The target was an excisionase family DNA binding domain-containing protein from Pseudonocardiaceae.

Target sequence: MSDANTVIELTKYLYKVPEAMRLLSLGRSTFYEQMRAGRIKFVKQGNATLIPASAIRAYVALLEKEAEVHYDKTA

Starting nanobody binder, numbered sequentially: QVQLVESGGGLVRTGGSLRLSCAASGSISSLTIWKWYRQAPGLQREWIATILSSGFTRYASSVEGRFTGSRENEETVYLYLNNLEPEDTAVYYCEVLDVFRIQSYWGQGTQVTVSS

Backbone model:
């Protein structure tokens, strides 16, 4: 049996839209709205739309920041 | 290696309540997305709640107002199920996405059964 589960770091740089939607739990129309608004960065590779790993991380960080501002408004 | 363990499922009558918990063992990053899903027999798995590291929550319309998610700490989240109906009968799953690693971990599920 392979002992490589902790030695091999799987690094994925680009995600297809359905993959990114699943990871972020966004429906398709909302996901495209977020891309259109510039909140989820993407790249084009021919006709394909791909989501960089950095865009996923940045989007989550953005949501956390927005939640902190919204959450703290009454304090 | 991260393992998630759900608990708190069981049999409850219509109108009843349950609290589900999901606990991680192992090291996960401080930036995470916790999610709850459910899967009723013969149906597709349905997203029902998201809990951000900050504690902010979002819900599917099918459960909003009845279910409440909360974050206990970096390794544990809860899902409070209120006003349960027979259609809420399902296996409930927890997922955590480690955002730094872009890696998801899943629990085994906990059965919730709502009798009429």
């Amino acid at each position: 049996m392979s002992d490589a589960n902790t030695v091999i770091e799987l690094t994925k740089y680009l995600y297809k839209v359905p993959e990114a939607m699943r990871l972020l739990s966004l429906g398709r129309s909302t996901f495209y709205e977020q891309m259109r608004a510039g909140r989820i960065k993407f790249v084009k590779q021919g006709n394909a739309t791909l989501i960089p790993a950095s865009a996923i991380r940045a989007y989550v960080a953005l949501l956390e920041k927005e939640a902190e501002v919204h959450y703290d408004k009454t304090a | 290696q991260v393992q998630l363990v759900e608990s708190g499922g069981g049999l409850v009558r219509t109108g009843g309540s349950l609290r589900l918990s999901c606990a991680a063992s192992g090291s996960i990053s401080s930036l995470t997305i916790w999610k709850w899903y459910r899967q009723a027999p013969g149906l597709q798995r349905e997203w029902i709640a998201t809990i951000l590291s900050s504690g902010f929550t979002r819900y599917a319309s099918s459960v909003e107002g009845r279910f409440t998610g909360s974050r206990e700490n970096e390794e544990t989240v809860y899902l409070y199920l209120n006003n349960l109906e027979p259609e809420d009968t399902a296996v409930y799953y927890c997922e955590v996405l480690d955002v730094f690693r872009i890696q998801s971990y899943w629990g085994q599920g906990t059965q919730v059964t709502v009798s009429s």

All structures and outcomes below were computed, and none was measured in an experiment.

The first mutant carried F56L, at a CDR2 position where the binder's Phe56 rested against target Ala67. The edit was flagged as making little difference to predicted affinity and was not kept. Leu56 made no steady contact with the target, which suggested that the ring's contact with Ala67 contributed little.

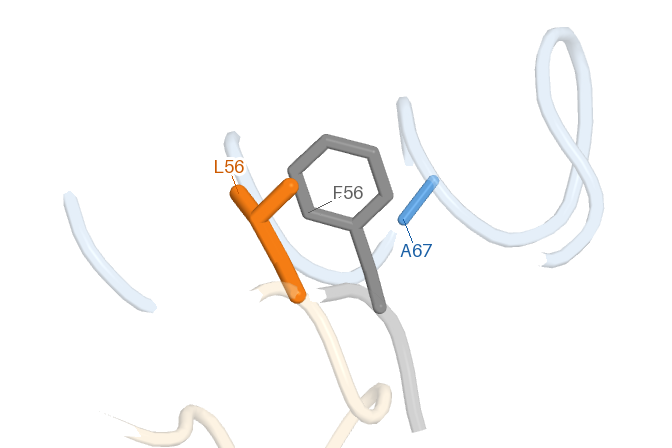
F56L beside target Ala67, with the old side chain in gray, the new one in orange and the target's residues in blue. The close-ups each come from a single predicted structure, whose polar contacts are dashed; the description keeps to bonds found in a majority of the models.

L52S replaced a CDR2 leucine that lay against Leu63 and Glu64 on a target helix. The variant showed poorer predicted binding than the starting design. It could not be placed reliably on the target, probably because serine was too short and polar to cover the nonpolar surface around Leu63.

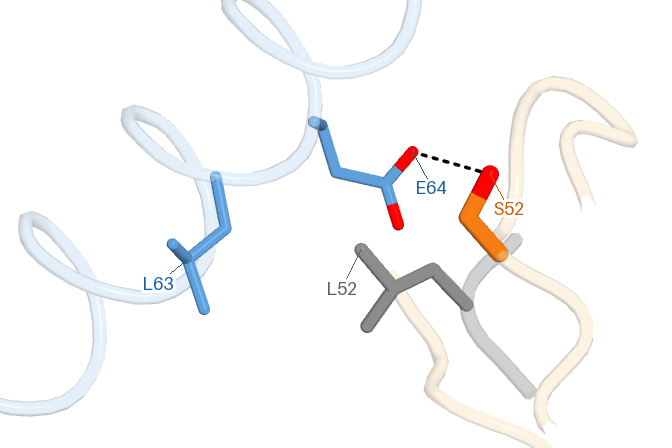
L52S with target Leu63 and Glu64.

The next mutant combined L52W, S54N and I102S. Binder Leu52 had touched target Leu63 and Glu64, Ser54 had hydrogen-bonded to Glu64, and Ile102 in CDR3 had nestled among target Tyr15, Ala53, Ile56 and Arg57. With these edits, modelled binding was down against the start. The binding geometry was uncertain, and crowding at position 52, altered hydrogen bonding at 54 or lost packing at 102 could each have contributed.

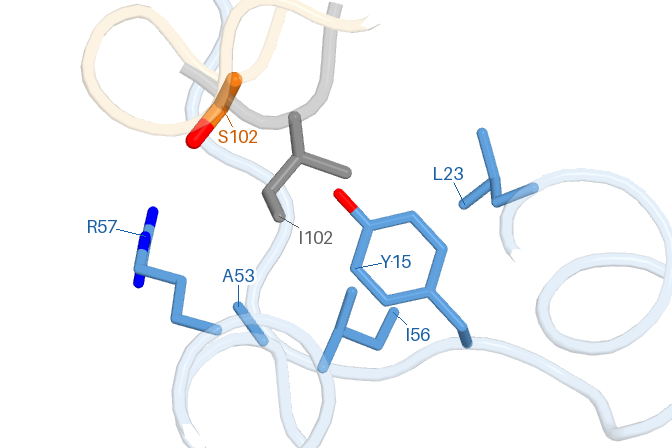
I102S laid onto the earlier design's pose, among target Tyr15, Leu23, Ala53, Ile56 and Arg57.

K35R, L97Y and F100L were made together. Lys35 in CDR1 had hydrogen-bonded to target Ser25 and the backbone of Arg22 and Leu23, close to the positive charge of Arg22. In CDR3, Leu97 had touched target Leu23, and the Phe100 backbone had bonded to target Arg57. The set was flagged for a predicted loss of affinity. No dependable complex emerged. The larger arginine or tyrosine may have fitted poorly, but the edits were not separated.

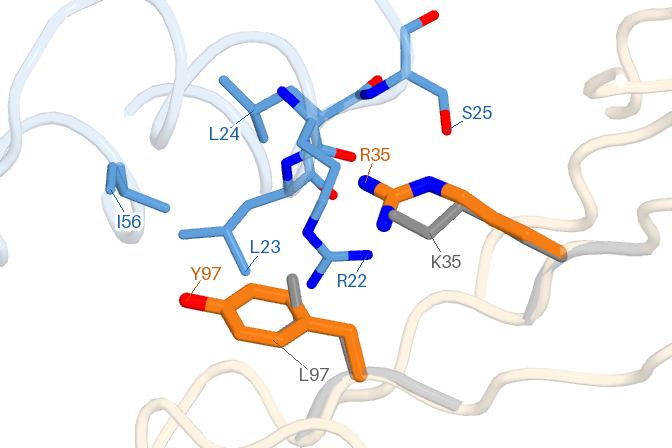
K35R and L97Y laid onto the earlier design's pose, near target Arg22, Leu23, Leu24, Ser25 and Ile56.

S53Y changed a CDR2 serine that hydrogen-bonded to target Glu64 through both backbone and side chain. The variant showed weaker computed binding than the start. Its contacts could not be assigned, though a bulky ring may have kept the loop from lying close to the target helix.

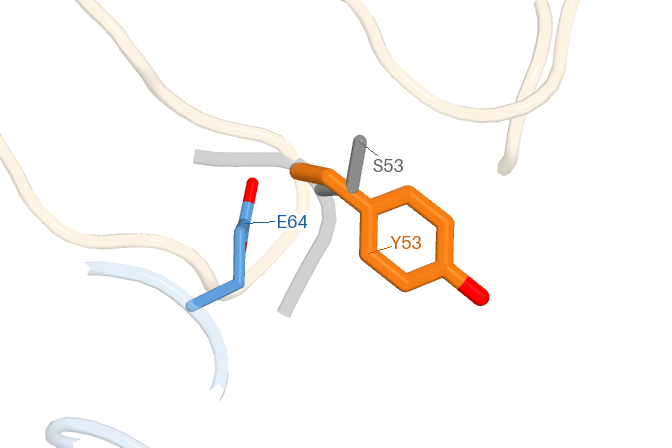
S53Y beside target Glu64.

I102S was then tested alone, replacing the isoleucine surrounded by target Tyr15, Ala53, Ile56 and Arg57. Predicted binding fell relative to the start, and the binder had no well-defined placement. This largely nonpolar patch probably needed a hydrophobic partner. The edit was harmful by itself, although that did not clear L52W or S54N in the earlier combination.

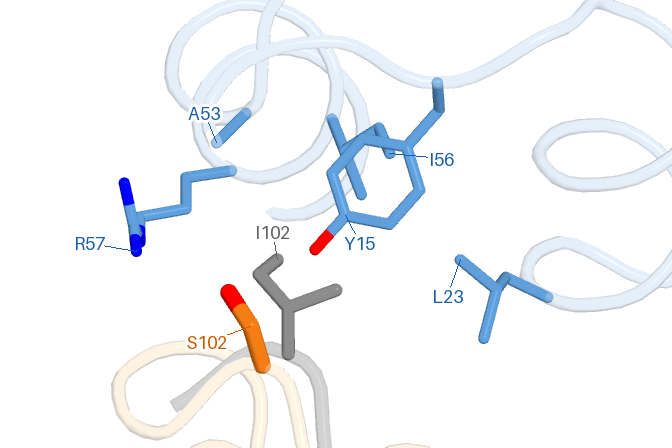
I102S alone, laid onto the earlier design's pose, with target Tyr15, Leu23, Ala53, Ile56 and Arg57.

Another mutant carried T50I, S53V and S104K. Binder Thr50 had only grazed target Ser25, while Ser53 and Ser104 had hydrogen-bonded to target Glu64 and Arg22, respectively. The combination was flagged for lower predicted affinity, leaving the start as the best design so far. Its interface was unresolved. Repulsion between Lys104 and target Arg22 was one plausible cause, and a branched valine beside Glu64 was another.

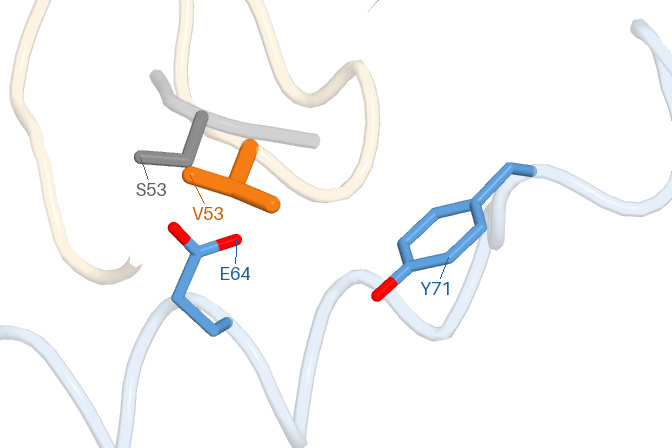
S53V with target Glu64 and Tyr71.

F100P altered the CDR3 residue whose backbone hydrogen-bonded to target Arg57. The variant showed better predicted binding and became the best design so far. Pro100 kept the backbone bond, while elsewhere binder Ser53 lost its side-chain bond to target Glu64. The contacts did not explain the gain, but proline restricts backbone motion and may have steadied the loop.

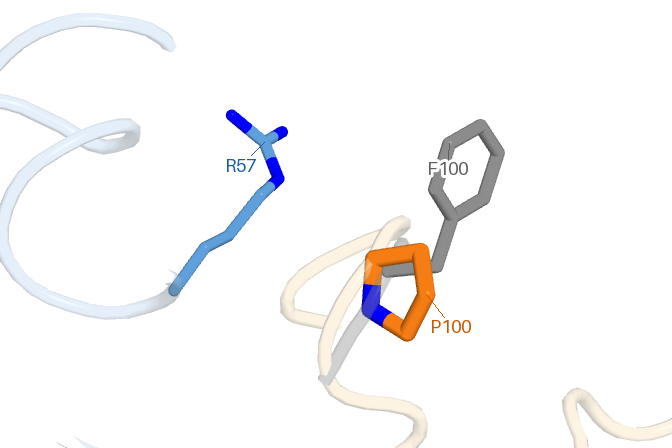
F100P beside target Arg57.

On the Pro100 design, E95Q replaced the CDR3 glutamate that formed a salt bridge with target Arg22. Modelled binding was sharply down against the best design so far, and no reliable arrangement of the two proteins was found. Glutamine has nearly the shape of glutamate but is neutral, so the negative charge was probably what mattered, especially with binder Lys35 also near Arg22.

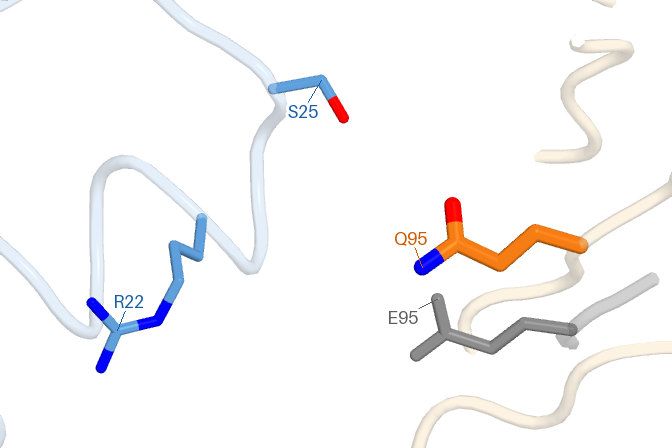
E95Q with target Arg22 and Ser25.

I33Y changed a CDR1 isoleucine that touched target Val60. The edit was flagged for a predicted affinity gain and was carried forward with F100P. Tyr33 retained the Val60 contact, reached target Leu24 and hydrogen-bonded to its backbone. The binder's framework Tyr37 also gained a bond to target Ser25. Bridging the target's two helical segments likely accounted for the benefit.

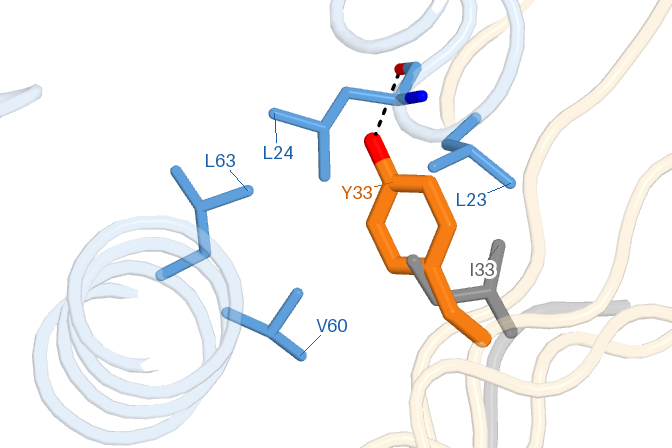
I33Y among target Leu23, Leu24, Val60 and Leu63.

P100D exchanged the binder proline that held the backbone bond to target Arg57. The variant showed essentially unchanged predicted binding, so proline stayed. Asp100 kept that bond without forming a salt bridge, and binder Ser53 regained its side-chain bond to target Glu64. Position 100 apparently accepted unlike side chains because it met the target through its backbone.

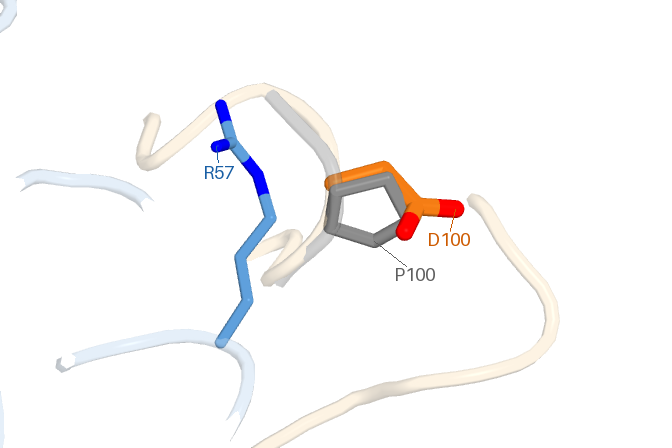
P100D beside target Arg57.

S54Y replaced a CDR2 serine whose backbone and hydroxyl both bonded to target Glu64. Computed binding dropped far below that of the best design so far. The mutant's position on the target was uncertain. A rigid aromatic ring may have been hard to accommodate against the helix, while offering nothing to replace the serine's bonds.

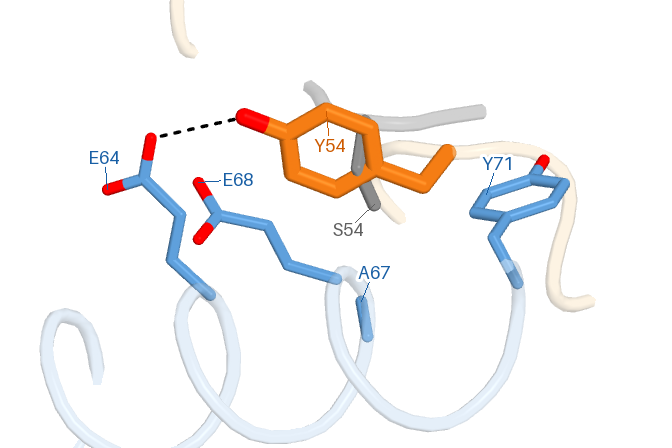
S54Y with target Glu64, Ala67, Glu68 and Tyr71.

T32V, S53G and S104N came next. In the best design so far, Thr32 lightly brushed target Glu64, Ser53 bonded to it through the backbone, and Ser104 made only marginal contact with target Arg22 and Leu23. The set was flagged for a large predicted loss of affinity. No trustworthy contacts could be read. Glycine may have loosened CDR2, but the loss could not be assigned to one edit.

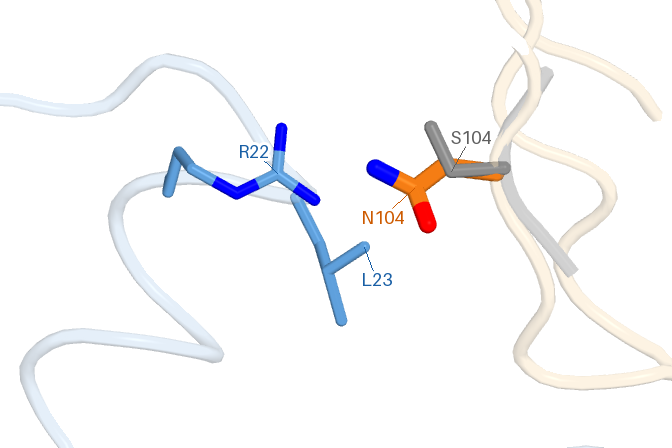
S104N laid onto the earlier design's pose, near target Arg22 and Leu23.

L52Y put an aromatic residue in place of the binder leucine lying against target Leu63 and Glu64. The variant showed much poorer predicted binding and lacked a convincing docked position. Taken with L52S, this suggested that the site required both the moderate size and the nonpolar character of leucine.

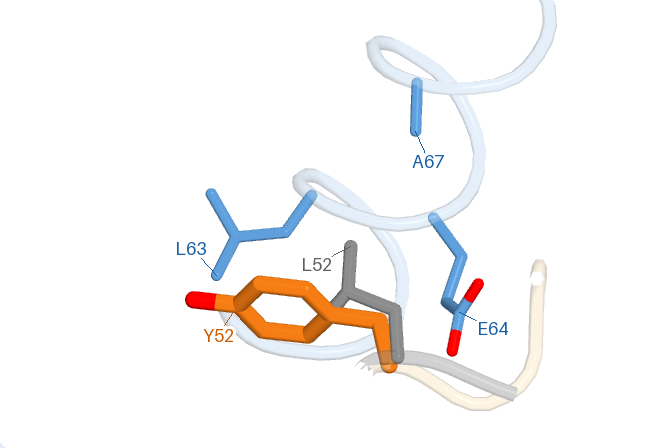
L52Y laid onto the earlier design's pose, with target Leu63, Glu64 and Ala67.

Y33L, S54R and T57V were introduced together. Binder Tyr33 had contacted target Leu24 and Val60 and bonded to the Leu24 backbone, Ser54 had bonded to target Glu64, and Thr57 in CDR2 had no lasting target contact. Predicted binding was up against the best design so far, and all three edits were kept. Leu33 lost the hydrogen bond but preserved both packing contacts. Arg54 traded the Glu64 bonds for packing and a salt bridge with target Glu68, while Val57 remained without a steady partner. Binder Ser53 regained its side-chain bond to Glu64, and Ile102 reached target Leu23. The salt bridge, made by a flexible, charged side chain unlike Tyr54, was a plausible source of the gain, although no mutant isolated it.

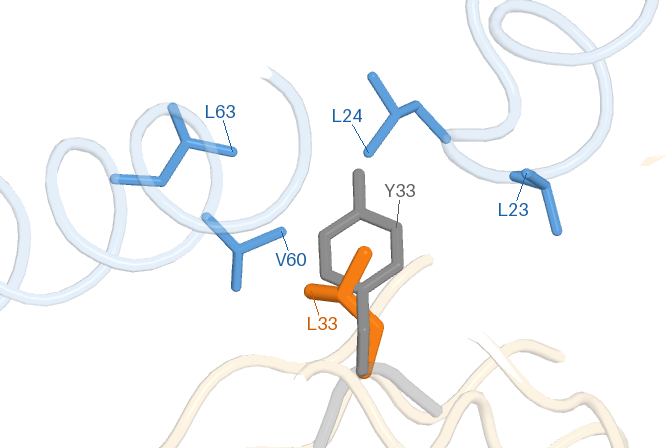
Y33L among target Leu23, Leu24, Val60 and Leu63.

That design then received L33H, L52F and F56L. Binder Leu33 had touched target Leu24 and Val60, Leu52 had touched Leu63 and Glu64, and Phe56 had touched Ala67. The mutant was flagged for a steep fall in predicted affinity, and its interface could not be defined. Since F56L had been neutral in the starting design, the polar histidine or another ring at position 52 seemed the likelier cause.

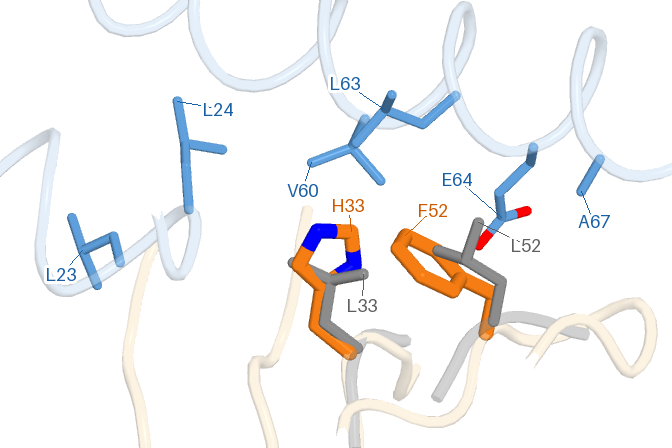
L33H and L52F with target Leu23, Leu24, Val60, Leu63, Glu64 and Ala67.

F56Y added a hydroxyl to the binder ring resting on target Ala67. The variant showed about the same modelled binding and was not adopted. Tyr56 kept the Ala67 contact and added no hydrogen bond, consistent with a tolerant position.

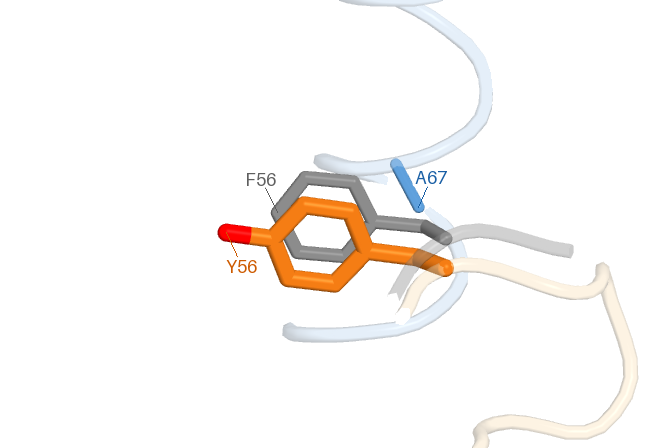
F56Y beside target Ala67.

V99D replaced a CDR3 valine that sat against target Arg57 and Val60. Predicted binding was far down compared with the best design so far, and the binder could not be positioned with confidence. Although aspartate can pair with arginine, burying a charge beside Val60 probably cost more than any such pairing returned.

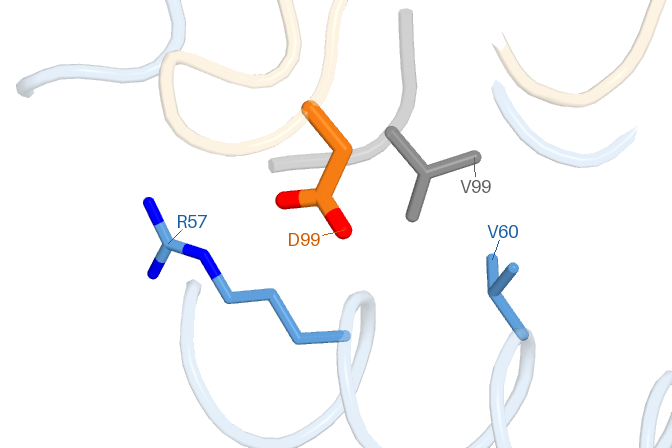
V99D with target Arg57 and Val60.

The best design overall differed from the start by I33L, S54R, T57V and F100P. Its predicted binding was far better than that of the start, and its interface was modelled with moderate confidence.

Final sequence: QVQLVESGGGLVRTGGSLRLSCAASGSISSLTLWKWYRQAPGLQREWIATILSRGFVRYASSVEGRFTGSRENEETVYLYLNNLEPEDTAVYYCEVLDVPRIQSYWGQGTQVTVSS

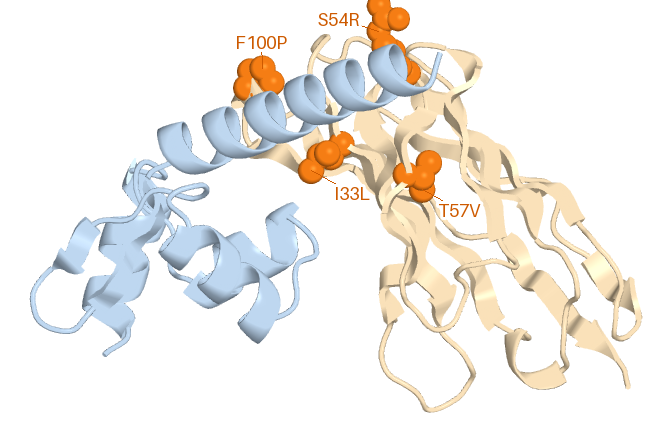
The final complex, with the target in pale blue, the binder in pale orange and the side chains that differ from the start as orange spheres.

Overall, the predictions favored a binder that covered the target's nonpolar helical surface with aliphatic side chains: Leu52 against target Leu63, Val99 against Arg57 and Val60, and Ile102 among Tyr15, Leu23, Ala53, Ile56 and Arg57. At binder position 33, the better designs had a tyrosine or leucine spanning target Leu24 and Val60. Around this core, the predictions favored a negative charge at binder position 95 for target Arg22 and a small serine at 53 beside target Glu64. Arginine at 54, paired with target Glu68, was supported only as part of a combination. Proline or aspartate served at binder position 100, and position 56 tolerated phenylalanine, tyrosine or leucine. The predictions argued against serine at binder positions 52 or 102, aspartate at 99, neutral glutamine at 95, and aromatic rings at 52, 53 or 54.